Biochemist: A threonine catches my eye at this site, a small polar residue among leucines. The target is a eukaryotic MIP18 family-like domain-containing protein, and its partner is a 64-residue minibinder.

Target: MEELVNPNPTVFRGNLGKRKRTVEQEKEELCEDVRDPIDGLEIYELIRTIRDPEHPNTLEELQVVDPKLISVDEERQTVRVQFTPTVPHCSLTTLIGLCIGLKLKRCLPRNMKVDICVTPGSHEQEEQVNKQLGDKERVAAALENTNLLNVVESCVNAFE

Starting binder: DDRKEERLERRRQAFEAQIEFHQIFLDAKEEDDDDDDDDDREVYEALIKMNREHFERFKERYLS

Computed backbone of the complex, before any changes:
Amino acid sequence: MEELVNPNPTVFRGNLGKRKRTVEQEKEELCEDVRDPIDGLEIYELIRTIRDPEHPNTLEELQVVDPKLISVDEERQTVRVQFTPTVPHCSLTTLIGLCIGLKLKRCLPRNMKVDICVTPGSHEQEEQVNKQLGDKERVAAALENTNLLNVVESCVNAFE
Amino acid sequence: DDRKEERLERRRQAFEAQIEFHQIFLDAKEEDDDDDDDDDREVYEALIKMNREHFERFKERYLS
Repeated sequence: MEELVNPNPTVFRGNLGKRKRTVEQEKEELCEDVRDPIDGLEIYELIRTIRDPEHPNTLEELQVVDPKLISVDEERQTVRVQFTPTVPHCSLTTLIGLCIGLKLKRCLPRNMKVDICVTPGSHEQEEQVNKQLGDKERVAAALENTNLLNVVESCVNAFE
Repeated sequence: DDRKEERLERRRQAFEAQIEFHQIFLDAKEEDDDDDDDDDREVYEALIKMNREHFERFKERYLS
């Protein structure tokens, strides 16, 4: 029997790699920018500093968010963000989605639709998590709950 | 030190908030007549139970 709780949940990866974009990656992205939606990187910049609800780290530091998993469809006025919880059984996964959603709702024009889901195959309860996060009426009602909102706010504002 | 106490309190608040989120959806299912919702109810109840158990185990390990 092995415990699911790992007493060392933080994986520090900054020493191994420059988490910055390399010059080669930036050149390739700039070439793609000529044809692709303009602001996937702007969406990433808005959400990368959100603090994980469980760990003292940003979503970028934990690799929960990835600019390659963000898409912007300007014609439909839609932003889609896939995020990857640190473990498949993360019990706080929908909180992460709420943080991303609240941040983008505040920073983006009201006519932009934001779809947030887990990266396919990354969570044991993927269908239910995505169903909850996709129920925009219920999510909005939930964020009127003061205790829930306070926790979500603390993550969103932690590193501003 | 104070940082450890702050982290424990933040984790407690996060687990409680997650439970409240699931409960909001569970309460909405009680108002819905769709048959598919019965499976979702059981999942949300299990997630709430699992959340409570995970936090209790975390407290035990943290306090030991």

Structural biologist: That is target Thr94, which faces the binder's first helix. All structures and binding effects here are model predictions, so experiments might show something different.

Biochemist: Take the binder replacements Ala28→Phe and Tyr44→Ala. Ala28 rests against target Arg138, and Tyr44 against target Gln132. Is binding preserved?

Structural biologist: No, predicted binding is reduced, and the binder has no reliable placement. Crowding near Arg138 or losing the tyrosine's packing could be responsible. The starting design remains the running best.

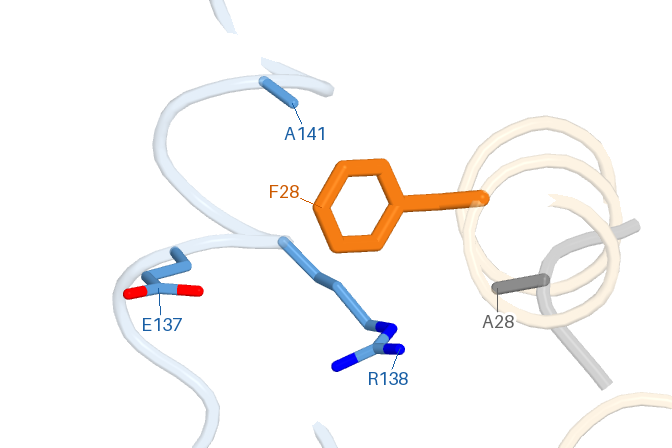
Ala28→Phe near target Glu137, Arg138 and Ala141, with the old side chain gray, the new one orange and target residues blue. Here and below, any dashes link polar atoms that lie close in one sampled model; some don't hold up in repeat predictions, and the text doesn't count them.

Biochemist: Asn51, in the binder's second helix, hydrogen-bonds to the backbone of target Ser91. How does Asn51→Leu affect complex formation?

Structural biologist: It is predicted to be favored, making this the running best. Leucine only grazes Ser91, while binder His54 gains packing and a backbone hydrogen bond with target Leu4. The asparagine's bond seems dispensable, and leucine may help by stabilizing the helix.

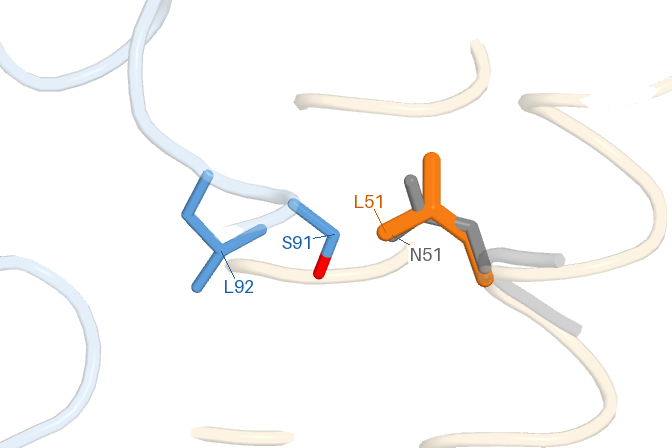
Asn51→Leu beside target Ser91 and Leu92.

Biochemist: Binder Phe25 lies against target Gln132, Asp135 and Arg138. With Phe25→Ile, does the binder become less sticky?

Structural biologist: Yes, far less in the prediction, with no dependable pose. A short, branched side chain probably cannot cover those residues as a flat ring does.

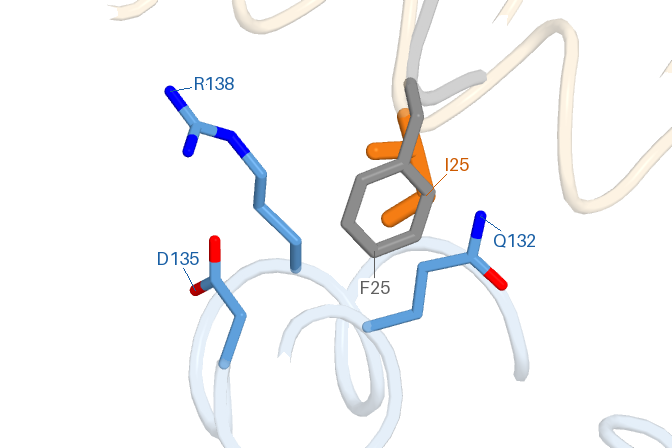
Phe25→Ile with target Gln132, Asp135 and Arg138.

Biochemist: What about Ala17→Gln with Leu51→Ile? Ala17 nestles among target Leu95, Leu148 and Val151, and Leu51 brushes Ser91. Does binding survive?

Structural biologist: Predicted binding drops sharply, and the docking becomes uncertain. Glutamine may be too large and polar for that greasy patch, though isoleucine, a poorer helix former than leucine, could share the blame.

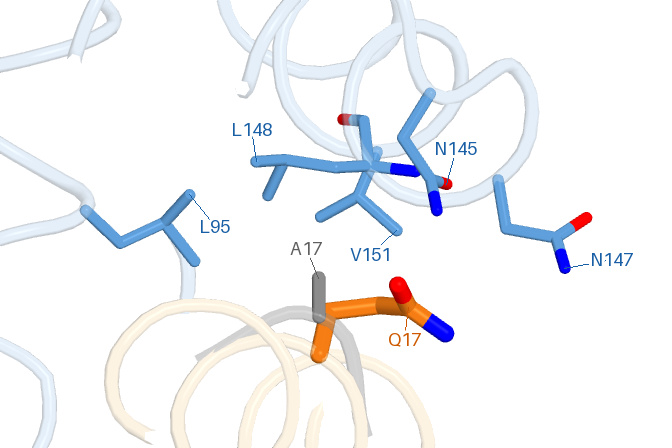
Ala17→Gln amid target Leu95, Leu148 and Val151.

Biochemist: Binder Val43 hardly reaches target Gln128. What does Val43→Tyr do to complex formation?

Structural biologist: It is predicted to leave it essentially unaffected, so Val43 stays. Tyrosine packs against target Gln125 and Gln128, and binder Asp40 gains a hydrogen bond to Gln128, but His54 loses its bond to target Leu4. These changes may cancel.

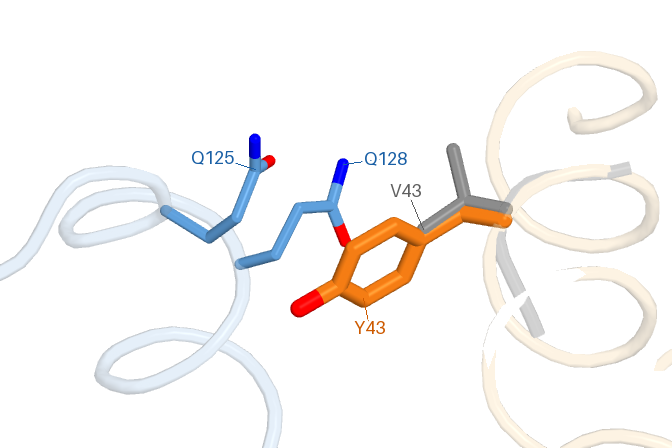
Val43→Tyr beside target Gln125 and Gln128.

Biochemist: Binder Asp37 has no lasting contact with the target. Does Asp37→Tyr make the binder less sticky?

Structural biologist: No, it is modelled as about equally sticky, and the running best stands. Tyrosine finds no steady partner either, which probably explains it. Elsewhere, binder Asp32 gains a salt bridge to target Arg138, and the His54 bond to Leu4 disappears.

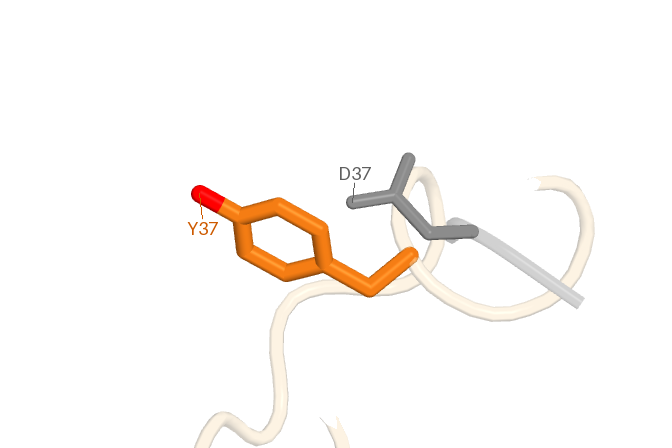
Asp37→Tyr, with no target residue close enough to draw.

Biochemist: Binder Gln18 fits against target Ser91, Leu92 and Leu95 and hydrogen-bonds to Thr94. Is binding preserved with Gln18→Lys?

Structural biologist: No, the predicted loss is large, with no trustworthy arrangement of the pair. Glutamine's neutral amide can both donate and accept hydrogen bonds. Lysine only donates, and would put a charge among leucines.

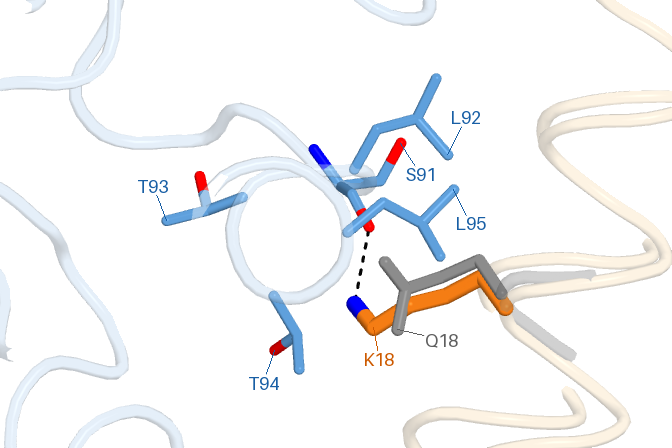
Gln18→Lys with target Ser91, Leu92, Thr94 and Leu95.

Biochemist: Binder Arg10 sits near the like charge of target Arg51, and Tyr44 leans on target Gln128 and Gln132. Predict complex formation for Arg10→Phe with Tyr44→Ala.

Structural biologist: It is predicted to be strongly disfavored. Phenylalanine packs against target Arg51, Pro53, Val151, Ser154 and Cys155, and binder Asp37 and Asp40 gain contacts with target Lys131. Alanine, however, merely skims Gln128. That lost packing may matter, but this design cannot separate the replacements.

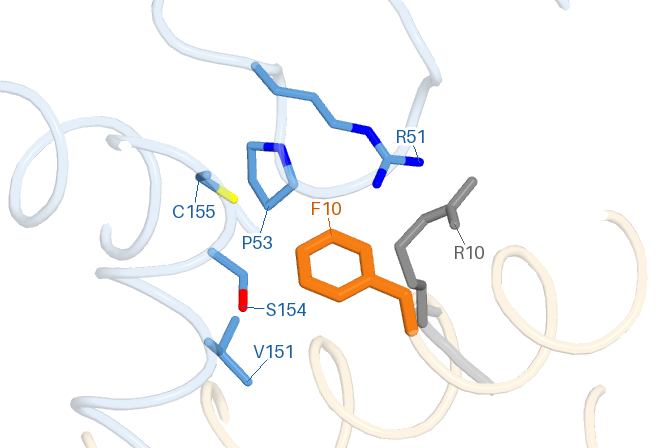
Arg10→Phe near target Arg51, Pro53, Val151, Ser154 and Cys155.

Biochemist: Now Arg11→Asn with Gln18→Tyr. Arg11 lies along target Glu54, and Gln18 has its contacts around Thr94. Is the binder less sticky?

Structural biologist: Yes, much less by prediction, and its position is unresolved. Tyrosine may not fit the amide's niche, and asparagine gives up arginine's reach and charge beside an acidic residue. Either could hurt.

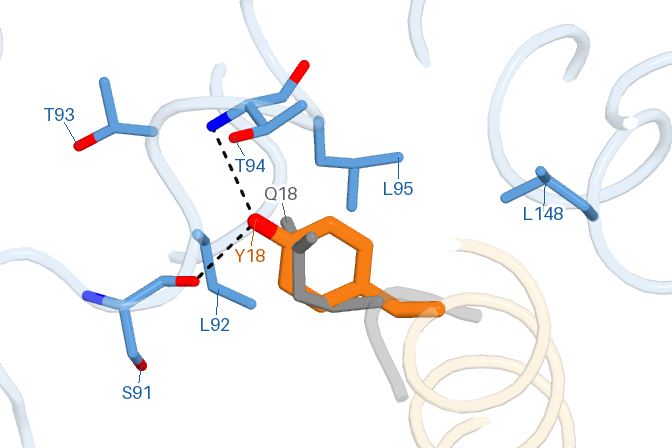
Gln18→Tyr with target Ser91, Leu92, Thr94 and Leu95.

Biochemist: Binder His54 packs against target Leu4 and bonds to its backbone. Is binding preserved with His54→Leu?

Structural biologist: Yes, predicted binding is essentially preserved, and the running best keeps histidine. Leucine makes only glancing contact with target Ser91, so the link to Leu4 seems to contribute little.

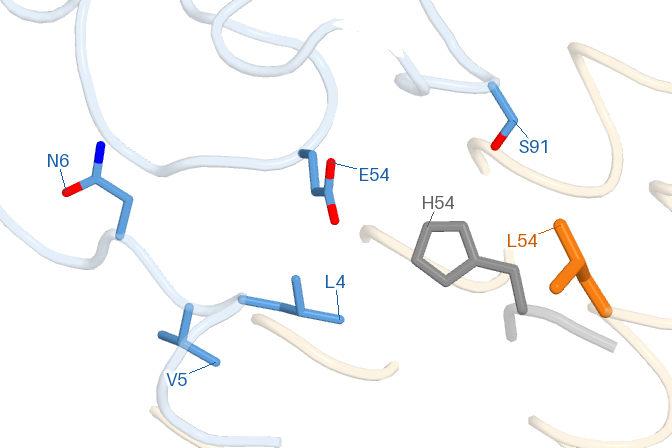
His54→Leu with target Leu4, Glu54 and Ser91.

Biochemist: Binder Glu20 hydrogen-bonds to target Asn145, and Asp40 forms a salt bridge with target Lys131. How do Glu20→Phe and Asp40→His affect complex formation?

Structural biologist: It is predicted to be disfavored. Phenylalanine packs against Asn145 and target Leu148, while binder Phe21 trades Leu148 for target Val139. Histidine hydrogen-bonds to target Gln128 and Lys131. These contacts perhaps fail to repay the loss of the two carboxylates.

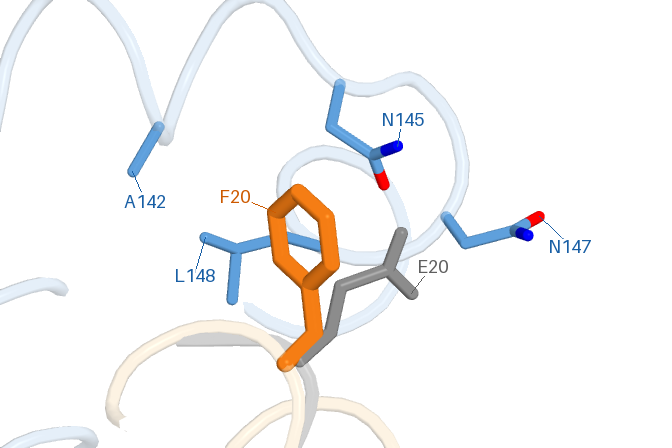
Glu20→Phe near target Ala142, Asn145, Asn147 and Leu148.

Biochemist: Neither Arg7 nor Asp37 of the binder touches the target steadily. With Arg7→Glu and Asp37→Tyr, is it less sticky?

Structural biologist: No, it is predicted to become stickier, and this is the new running best. Glu7 just brushes target Glu54, and Tyr37 still has no steady partner, so the contacts don't explain it. Asp37→Tyr alone changes little, which points to Glu7 or the combination.

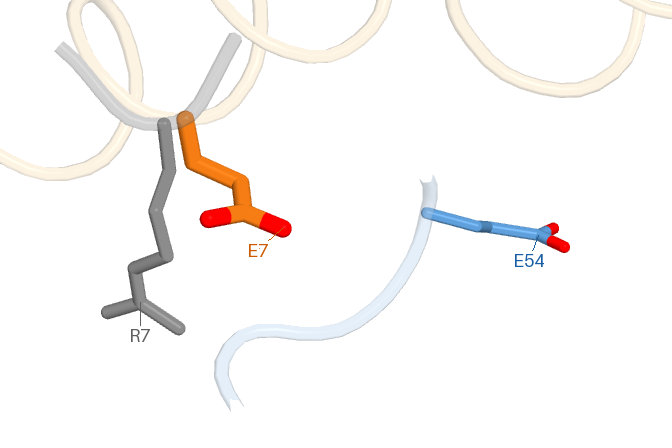
Arg7→Glu near target Glu54.

Biochemist: In that design, Val43 has slight contact with target Gln128, and His54 hydrogen-bonds to target Ser91. Is binding preserved with Val43→Tyr and His54→Lys?

Structural biologist: Preserved and improved, the prediction says, so both join the running best. Tyr43 packs against target Gln125 and Gln128. Lys54 keeps the Ser91 bond and reaches the backbone of target His89. Lysine's long, flexible donor may suit that loop, but it is never tried alone, and Val43→Tyr alone is neutral in an earlier background.

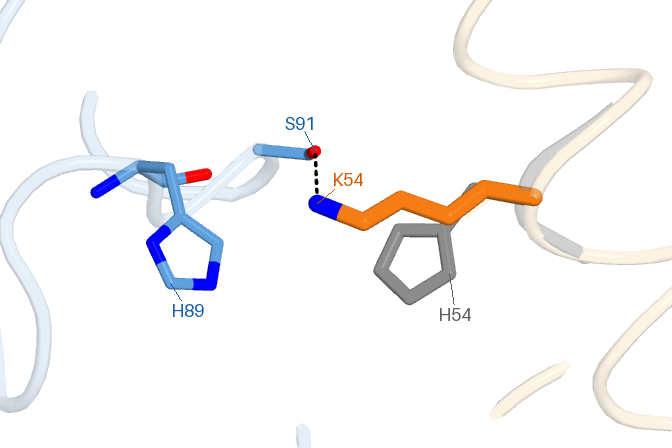
His54→Lys beside target His89 and Ser91.

Biochemist: Binder Phe21 packs against target Thr94, Leu98, Gln132, Val139, Ala142 and Leu148, while Ala28 now only grazes Arg138. Predict complex formation for Phe21→His with Ala28→Ser.

Structural biologist: It is predicted to be favored, and both are carried forward. His21 keeps the packing against Thr94, Leu98 and Gln132 and adds a hydrogen bond to Thr94. Ser28 packs against Arg138 and hydrogen-bonds to it. Binder Tyr44 also gains a bond to target Gln128, though Lys54 loses His89. Well-placed polar partners may outweigh the lost hydrophobic contact.

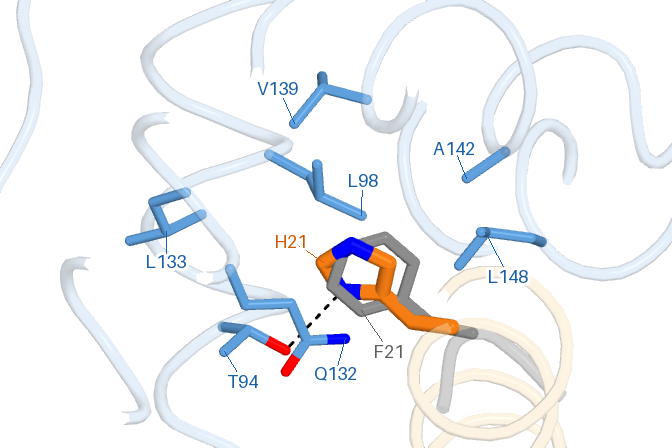
Phe21→His with target Thr94, Leu98, Gln132, Val139, Ala142 and Leu148.

Biochemist: Binder Asp32 pairs with target Arg138, and Leu51 now packs against Ser91. Do Asp32→Glu and Leu51→Asn make the binder less sticky?

Structural biologist: Yes, its computed stickiness falls a long way. Glu32 keeps the salt bridge, but Asn51 scarcely meets Ser91, and the bonds from Tyr44 to Gln128 and Lys54 to Ser91 vanish. I suspect position 51, given the earlier advantage of leucine, though Glu32 may contribute.

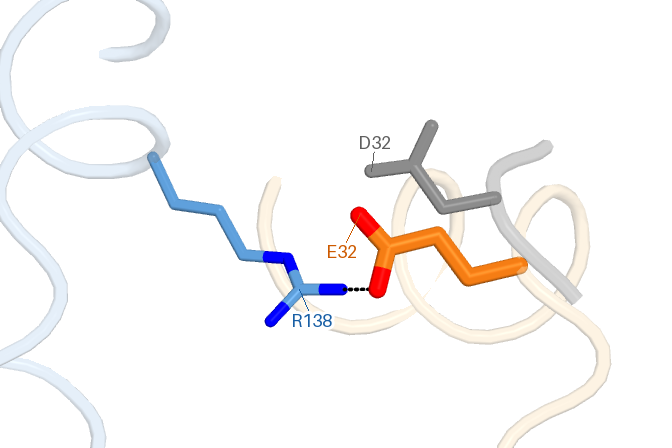
Asp32→Glu beside target Arg138.

Biochemist: Binder Arg10, still near target Arg51, now hydrogen-bonds to the backbone of target Pro53. Is binding preserved with Arg10→Phe alone?

Structural biologist: No, predicted binding is greatly reduced. The ring packs against Arg51 and Pro53 but cannot make that bond, and binder His21 loses its packing on Thr94. A long polar side chain seems to suit this spot despite the like charge, so Arg10→Phe may also account for some of the loss alongside Tyr44→Ala.

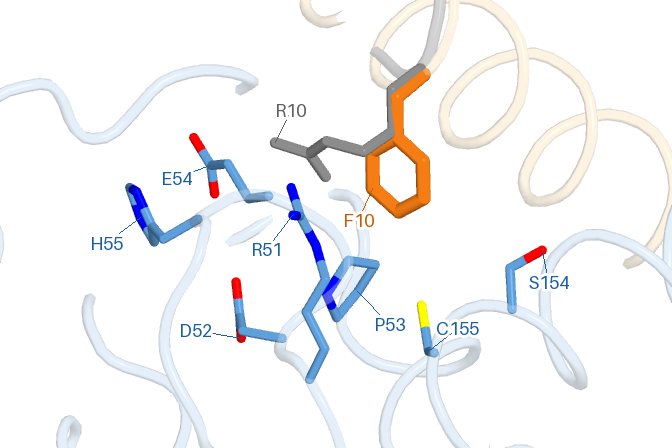
Arg10→Phe by target Arg51, Pro53, Ser154 and Cys155.

Biochemist: Consider His21→Phe with Lys29→Tyr. His21 bonds to target Thr94, and Lys29 rests on target Arg138, close to its positive charge and that of Lys131. What happens to complex formation?

Structural biologist: It is predicted to be disfavored. Phe21 recovers the broader packing without the Thr94 bond, and Tyr29 still rests on Arg138. Binder Asp34 and Asp36 lose their salt bridges to Arg138 and Lys131, respectively, and Tyr44 loses its bond to Gln128. Those polar losses may explain it, but neither replacement is isolated.

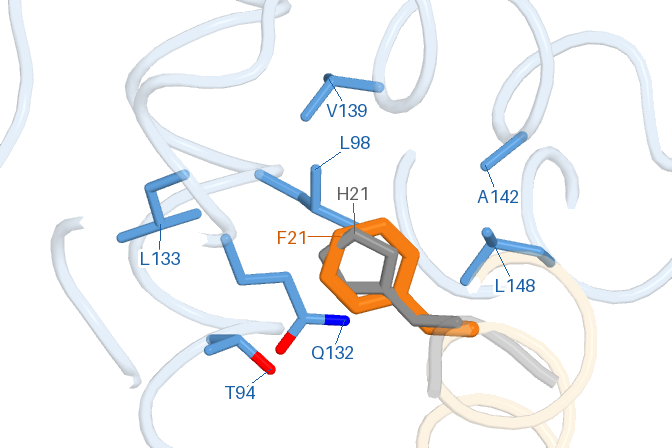
His21→Phe with target Thr94, Leu98, Gln132, Val139, Ala142 and Leu148.

Biochemist: Binder Gln13 lightly touches target Val151, and Gln18 bonds to Thr94 and the Leu95 backbone. With Gln13→Lys and Gln18→His, is the binder less sticky?

Structural biologist: Yes, far less in the model, which settles on no convincing pose. Histidine probably cannot reproduce the amide's geometry, consistent with the other designs that replace Gln18, although Lys13 may play a part.

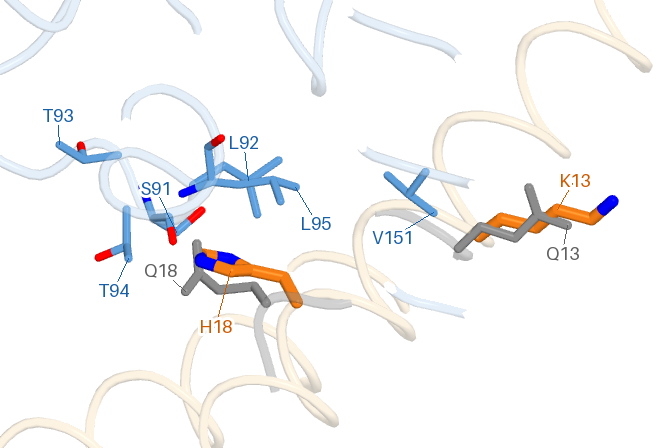
Gln18→His and Gln13→Lys with target Ser91, Leu92, Thr94, Leu95 and Val151.

Biochemist: Which design is best overall?

Structural biologist: The one carrying Arg7→Glu, Phe21→His, Ala28→Ser, Asp37→Tyr, Val43→Tyr, Asn51→Leu and His54→Lys. It is predicted to bind far better than the start, with a confidently modelled interface.

Final binder: DDRKEEELERRRQAFEAQIEHHQIFLDSKEEDDDDDYDDDREYYEALIKMLREKFERFKERYLS

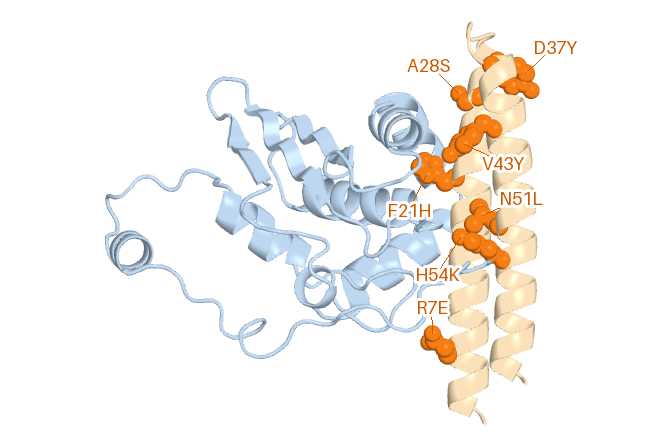
The final complex, with the target pale blue, the binder pale orange and side chains that differ from the start as orange spheres.

Biochemist: So what does this target want from a binder?

Structural biologist: The predictions favor a first helix that offers Gln18's neutral amide to target Thr94 and Leu95, Phe25's flat ring to Gln132, Asp135 and Arg138, and Arg10's long donor to the Pro53 backbone. Single replacements support those choices, as they do Leu51 beside Ser91.

Paired replacements suggest, less firmly, a small Ala17 against the hydrophobic patch, a polar His21 at Thr94, a small Ser28 at Arg138, tyrosines at 43 and 44 along the target's glutamines, and Lys54 at Ser91. Binder aspartates complement target Lys131 and Arg138. Glu7 and Tyr37 accompany a predicted gain without a clear structural reason.

The predictions argue against replacing Gln18, shrinking Phe25 to isoleucine and, more tentatively, enlarging Ala17 or stripping Tyr44. They also discourage trading a hydrogen-bonding side chain for phenylalanine just to add packing, as at position 10.